# Fitting an antibody to the strands of UPF0225 protein HGA08_02735

How do you grip a surface that is both greasy and charged? This site on UPF0225 protein HGA08_02735, from Actinomycetes, lies mostly on strands, where phenylalanine and valine sit among glutamates and arginines. Burying nonpolar groups is generally favorable, but taking water away from a charge is costly unless it finds a partner.

The target sequence: MTDSSPAHTAPHRPEDTDRCPCGSGEQFGRCCGPRLDGTSPAPTAEALMRSRYTAFAVGDSGYLLRSWHPRTRPSTLEPDPRQHWISLQIFGTEAGGLFDQSGVVEFRATYRFEGRRGVLAECSRFARVNGDWFYVDGDIET

The starting antibody Fv: VH: EVTLKESGPALVKPTQTLTLTCTFSGFPLSDLGQRVGWIRQPPGKALEWLANIEWKDDKYYNPSLKNRLTISKDTSKNQVVLTMTNMDPVDTATYYCARLTILAIGVWGQGTMVTVSS VL: DIQMTQSPSSLSASVGDRVTITCLASEDIGYDLAWYQQKPGKAPKLLIYAADILQSGVPSRFSGSGSGTDYTLTISSLQPEDFATYYCQQTYSNPTTFGGGTKVEIK

All structures and outcomes here come from computation rather than measurement. H: and L: mark the antibody's heavy and light chains, each numbered sequentially, and unprefixed residues belong to the target. Every step modifies the running best and is compared with it.

## Step 1: H:Gly33 to Gln, L:Asp32 to Glu

In CDR-H1, H:Gly33 grazes Glu106, Cys123 and Glu141. In CDR-L1, L:Asp32 forms a salt bridge with Arg108. Is it true that these substitutions would impair recognition?

True: predicted recognition is far worse, and the starting design stays. No reliable pose emerges. Glutamine may crowd the interface, or the longer glutamate may misplace its charge.

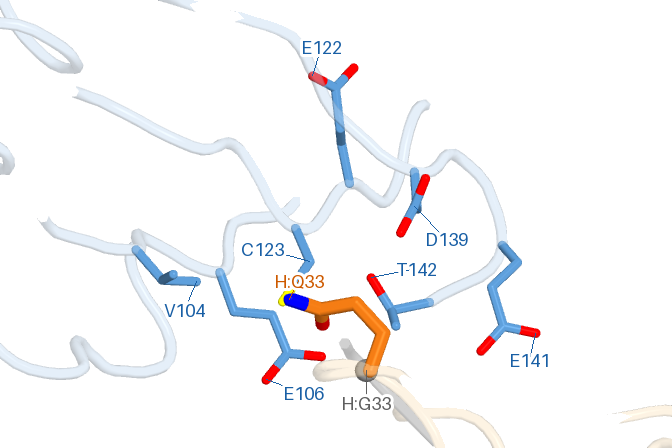
H:Gly33 to Gln overlaid on the earlier pose, with the old residue gray, the new orange, and target residues including Glu106, Cys123 and Glu141 blue. The close-ups each come from a single predicted structure, whose polar contacts are dashed; only those that persist from model to model count as bonds in the text.

## Step 2: H:Gln34 to Trp, H:Ile102 to Leu, L:Tyr31 to Ile

H:Gln34 has no lasting target contact, H:Ile102 in CDR-H3 rests against Phe91, Glu106 and Ala121, and L:Tyr31 lies against Arg117. If the running best acquires these substitutions, which way does binding move?

Sharply downward, the prediction says, so they are dropped. The antibody's placement becomes uncertain, perhaps because leucine branches differently or because Arg117 loses its aromatic neighbor.

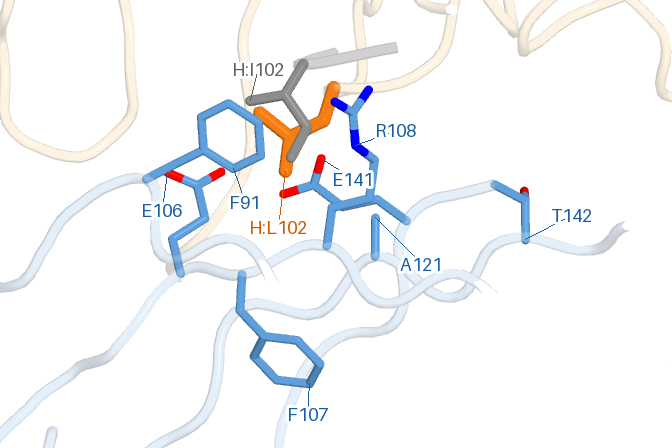
H:Ile102 to Leu beside Phe91, Glu106 and Ala121.

## Step 3: H:Leu32 to Lys, H:Glu54 to Asn, L:Pro95 to Leu

H:Leu32 in CDR-H1 nestles against Val104, Cys123 and Arg125, while the other two make no consistent contact. Does this make a better or a worse binder?

A better one, as modelled, and it becomes the running best. H:Lys32 keeps Val104 and forms a salt bridge with Glu94. H:Lys56 also reaches Glu94, and H:Ile102 adds packing and a backbone hydrogen bond with Arg108. The new charge pair may help, but its share cannot be separated from the other substitutions.

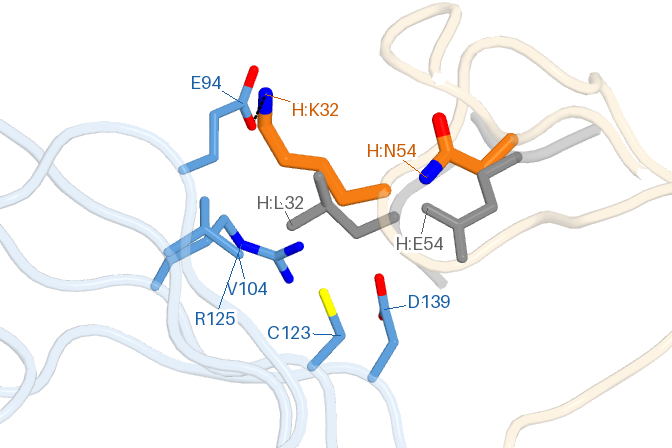
H:Leu32 to Lys and H:Glu54 to Asn, with Glu94, Val104 and Arg125.

## Step 4: H:Ile102 to Leu, L:Tyr31 to Asp

H:Ile102 now touches Phe91, Glu106, Arg108 and Ala121, and L:Tyr31 still meets Arg117. Does this pair loosen the hold?

Yes, the expected hold is much weaker, and the pair is discarded. There is no dependable structure to inspect. The same two positions change in step 2, suggesting that at least one needs its original shape.

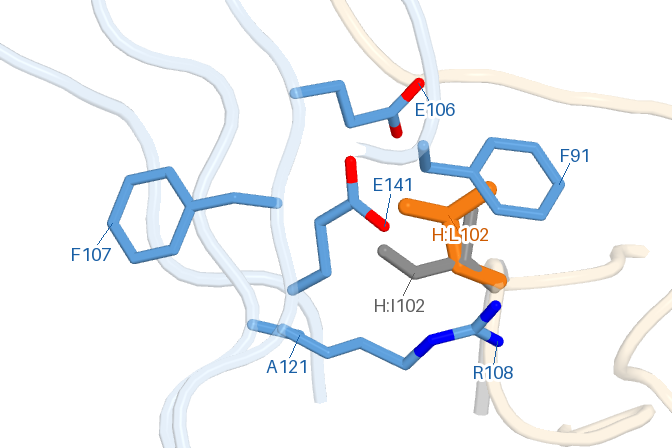
H:Ile102 to Leu overlaid on the earlier pose, near Phe91, Arg108 and Ala121.

## Step 5: H:Ala104 to Gly, L:Asn94 to His

H:Ala104 has no regular target partner, while L:Asn94 in CDR-L3 touches Phe91. These substitutions would impair recognition: true?

Not true. Predicted recognition improves, and both carry forward. L:His94 keeps the Phe91 packing and hydrogen-bonds to its backbone. H:Arg99 gains a salt bridge with Glu141, though H:Ile102 loses Glu106. Histidine's added bond may help, or glycine may let CDR-H3 settle differently.

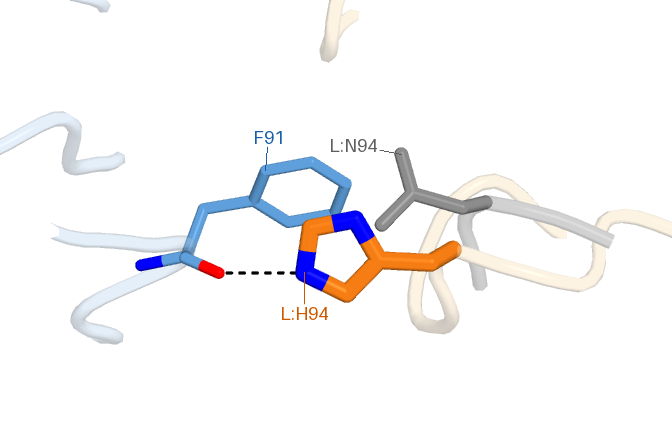
L:Asn94 to His beside Phe91.

## Step 6: H:Arg99 to His, L:Tyr49 to Asp

H:Arg99 pairs with Glu141, and the framework residue L:Tyr49 covers Val119. Where would these substitutions send binding?

Far downward in the prediction, with no settled pose, so neither is kept. The shorter, mostly neutral histidine probably cannot maintain the salt bridge, and aspartate is a poor cover for valine.

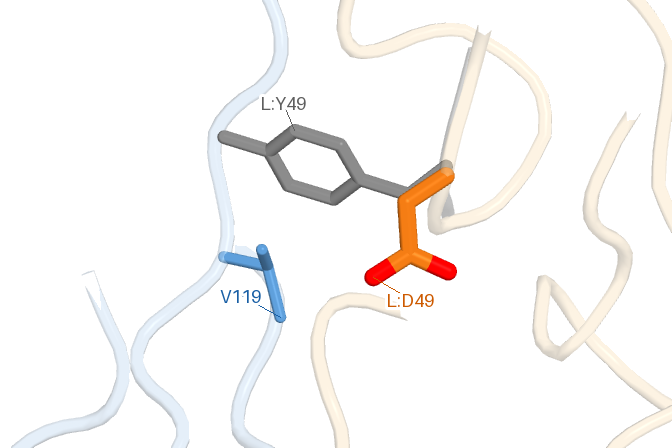
L:Tyr49 to Asp overlaid on the earlier pose, beside Val119.

## Step 7: H:Lys32 to Asp, L:Tyr92 to Lys, L:His94 to Asp

H:Lys32 contacts Glu94 and Val104, L:Tyr92 leans on Gln89, and L:His94 holds Phe91. Is the result a better binder or a worse one?

A far worse one, by computation, and it is set aside. Its position is unresolved, but H:Asp32 could repel Glu94, and CDR-L3 gives up its rings at Gln89 and Phe91.

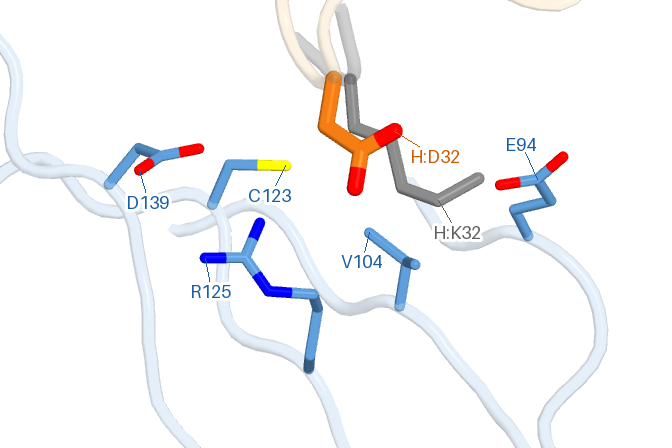
H:Lys32 to Asp overlaid on the earlier pose, near Glu94, Val104 and Asp139.

## Step 8: L:Tyr31 to Leu, L:Asp52 to Gly, L:Thr91 to Ile

Arg117 meets both L:Tyr31 and, through a salt bridge, L:Asp52 in CDR-L2. L:Thr91 has a backbone hydrogen bond with Arg108. Do these substitutions reduce the hold?

Yes, the modelled hold is reduced, and the running best stands. L:Leu31 touches Arg117 and Thr110, and H:Leu103 reaches Glu141. However, the salt bridge disappears along with L:Ala50's backbone hydrogen bond to Arg117, and L:Ile91 only brushes Phe91 and Arg108. The extra packing apparently cannot repay the lost polar bonds.

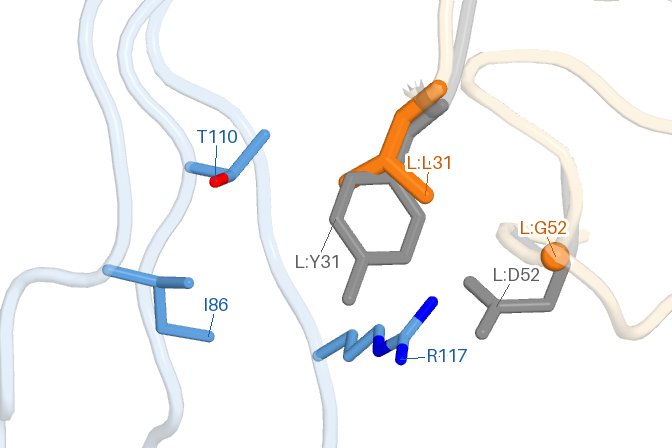
L:Tyr31 to Leu and L:Asp52 to Gly, with Thr110 and Arg117.

## Step 9: H:Arg99 to Lys, H:Ile102 to Thr

H:Arg99 bridges to Glu141, while H:Ile102 sits against Phe91, Arg108 and Ala121. Is it true that recognition would suffer?

True, and severely in the prediction, so both are rejected. No clear binding arrangement appears. Lysine keeps the charge but may lack the reach, while threonine offers less nonpolar surface.

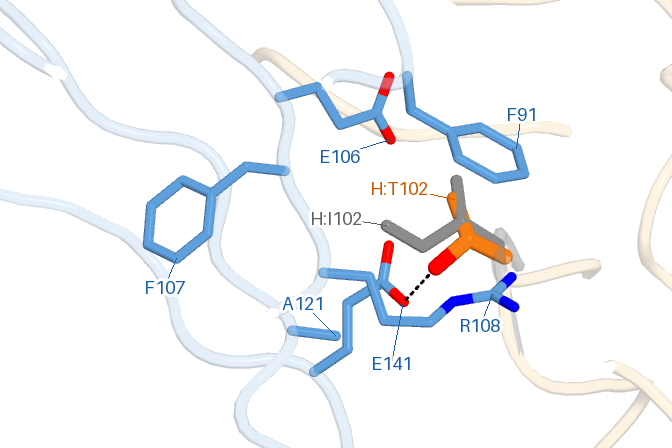
H:Ile102 to Thr among Phe91, Arg108 and Ala121.

## Step 10: H:Ile102 to Arg, L:His94 to Arg

Both existing residues touch Phe91, and H:Ile102 also meets Arg108 and Ala121. With arginines here, which way would binding go?

Computed binding falls steeply, and the variant is dropped without a trustworthy pose. Long, positive side chains may crowd Phe91 or repel Arg108.

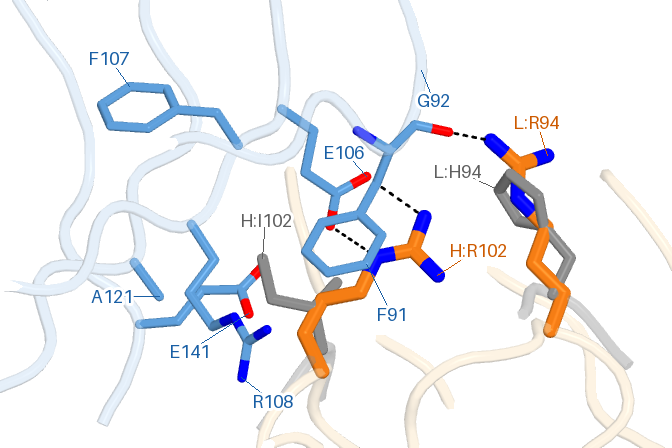
H:Ile102 to Arg and L:His94 to Arg, with Phe91, Glu106 and Arg108.

## Step 11: L:Tyr31 to Gln, L:Ala50 to Asp

L:Tyr31 flanks Arg117, while L:Ala50 makes a backbone hydrogen bond with it and touches Val119. Better binder or worse?

Much worse, as predicted, so the running best is unchanged. The docking is uncertain. Despite the nearby arginines, aspartate may be costly to bury against Val119, and glutamine lacks tyrosine's broad face.

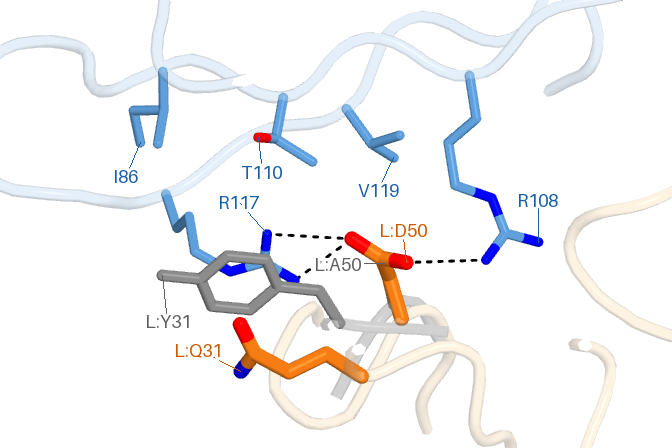
L:Ala50 to Asp and L:Tyr31 to Gln, with Arg108, Arg117 and Val119.

## Step 12: H:Trp55 to Tyr, L:Tyr31 to Asp, L:Tyr92 to Gln

H:Trp55 in CDR-H2 hydrogen-bonds to Glu94 and lies against Glu106. L:Tyr31 and L:Tyr92 meet Arg117 and Gln89, respectively. Does the grip weaken?

Yes, the expected grip weakens greatly, and none is retained. No convincing pose remains, plausibly because aromatic surface shrinks in several places at once.

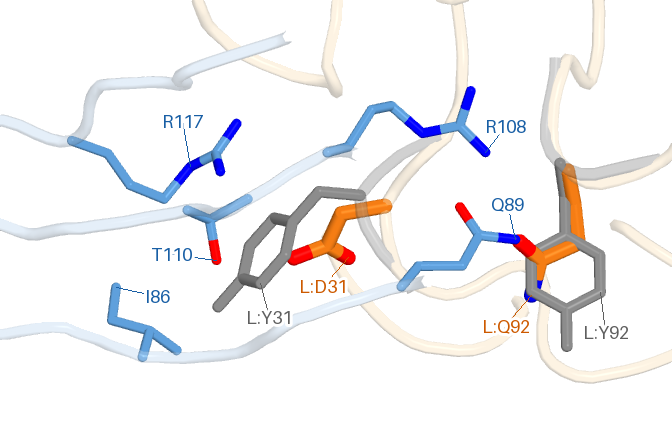
L:Tyr31 to Asp and L:Tyr92 to Gln overlaid on the earlier pose, with Gln89 and Arg117.

## Step 13: H:Lys32 to Phe, H:Leu100 to Gly

H:Lys32 engages Glu94 and Val104, whereas H:Leu100 has no stable target contact. This pair would impair recognition: true?

True: modelled recognition is far poorer, and the pair is left behind. With no credible pose, contacts cannot explain why. The ring may fit badly, or glycine may remove internal support from CDR-H3.

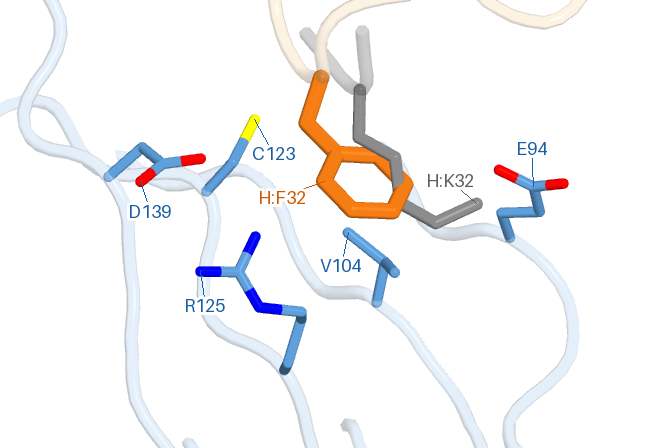
H:Lys32 to Phe near Glu94, Val104 and Cys123.

## Step 14: H:Thr101 to Ile, H:Leu103 to Phe, L:Tyr92 to Met

H:Thr101 touches Glu141, H:Leu103 fits against Arg108, Val119 and Ala121, and L:Tyr92 meets Gln89. In which direction would binding move?

A long way down, by prediction, so these are discarded too. The complex is poorly defined, possibly because a bulkier CDR-H3 no longer lies close to the strands.

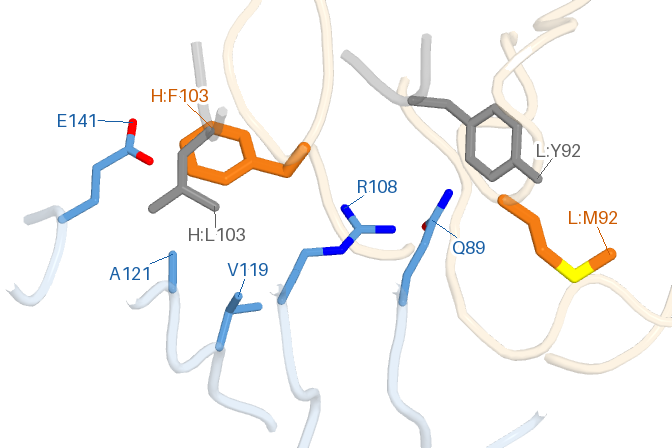
H:Leu103 to Phe and L:Tyr92 to Met, with Gln89, Arg108 and Val119.

## Step 15: H:Lys32 to Leu, H:Lys56 to Asn

H:Lys32 forms a salt bridge with Glu94 and touches Val104, while H:Lys56 in CDR-H2 rests against Glu94. Does replacing both reduce the hold?

No, the predicted hold becomes firmer, giving a new running best. H:Leu32 contacts Val104, Cys123, Arg125 and Asp139, with a backbone hydrogen bond to the last. H:Asn56 hydrogen-bonds to Glu94, and L:Asp32 to Gln89. H:Ile102 regains Glu106 as H:Trp55 loses it, and L:Asp52 loses packing against Arg117 but keeps its salt bridge. The pair may divide the work, with asparagine serving Glu94 while leucine covers the nonpolar patch.

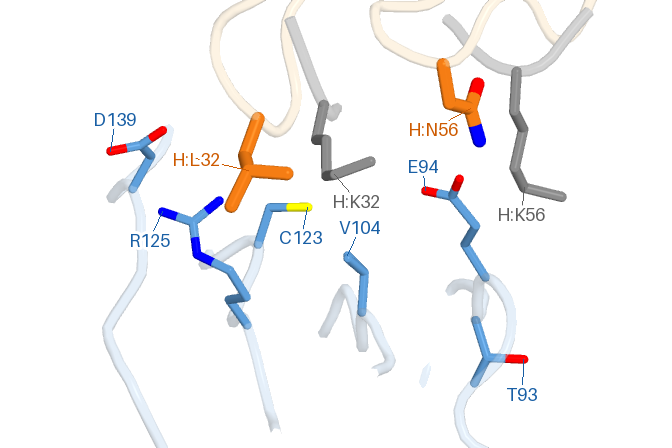
H:Lys32 to Leu and H:Lys56 to Asn, with Glu94, Val104, Cys123 and Asp139.

## What this target wants

Step 15 gives the overall best design, with a confidently modelled interface and far better predicted binding than the start. It carries H:Glu54 to Asn, H:Lys56 to Asn, H:Ala104 to Gly, L:Asn94 to His and L:Pro95 to Leu.

Its sequence: VH: EVTLKESGPALVKPTQTLTLTCTFSGFPLSDLGQRVGWIRQPPGKALEWLANINWNDDKYYNPSLKNRLTISKDTSKNQVVLTMTNMDPVDTATYYCARLTILGIGVWGQGTMVTVSS VL: DIQMTQSPSSLSASVGDRVTITCLASEDIGYDLAWYQQKPGKAPKLLIYAADILQSGVPSRFSGSGSGTDYTLTISSLQPEDFATYYCQQTYSHLTTFGGGTKVEIK

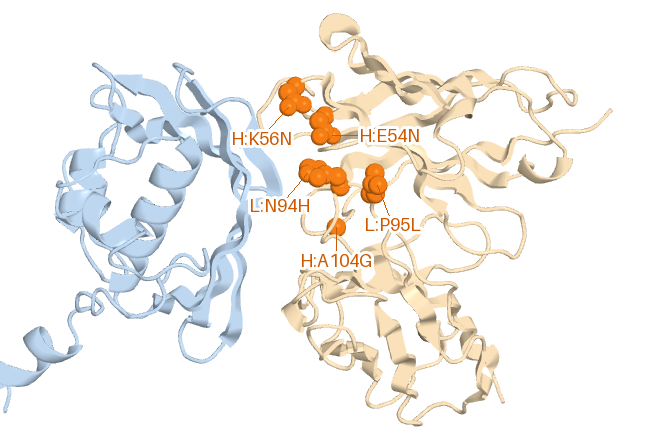
The final complex, with the target pale blue, the antibody pale orange and side chains that differ from the start as orange spheres.

The predictions favor an aliphatic core: H:Ile102 and H:Leu103 over Phe91, Arg108, Val119 and Ala121, and H:Leu32 at Val104 and Cys123, where lysine is also accommodated. Around it they favor rings, with L:Tyr31 at Arg117, L:Tyr49 at Val119, L:Tyr92 at Gln89, L:His94 at Phe91 and H:Trp55 at Cys123.

They also favor partners for the target's charges: L:Asp32 for Arg108, L:Asp52 for Arg117, H:Arg35 for Glu106 and the neutral hydrogen-bond donor H:Asn56 for Glu94.

Because substitutions always come in groups, these preferences are inferences. With that limit, the predictions argue against reshaping H:Ile102 or H:Leu103, replacing H:Arg99, stripping Arg117 of its partners, or putting aspartate beside Val119 or Glu94.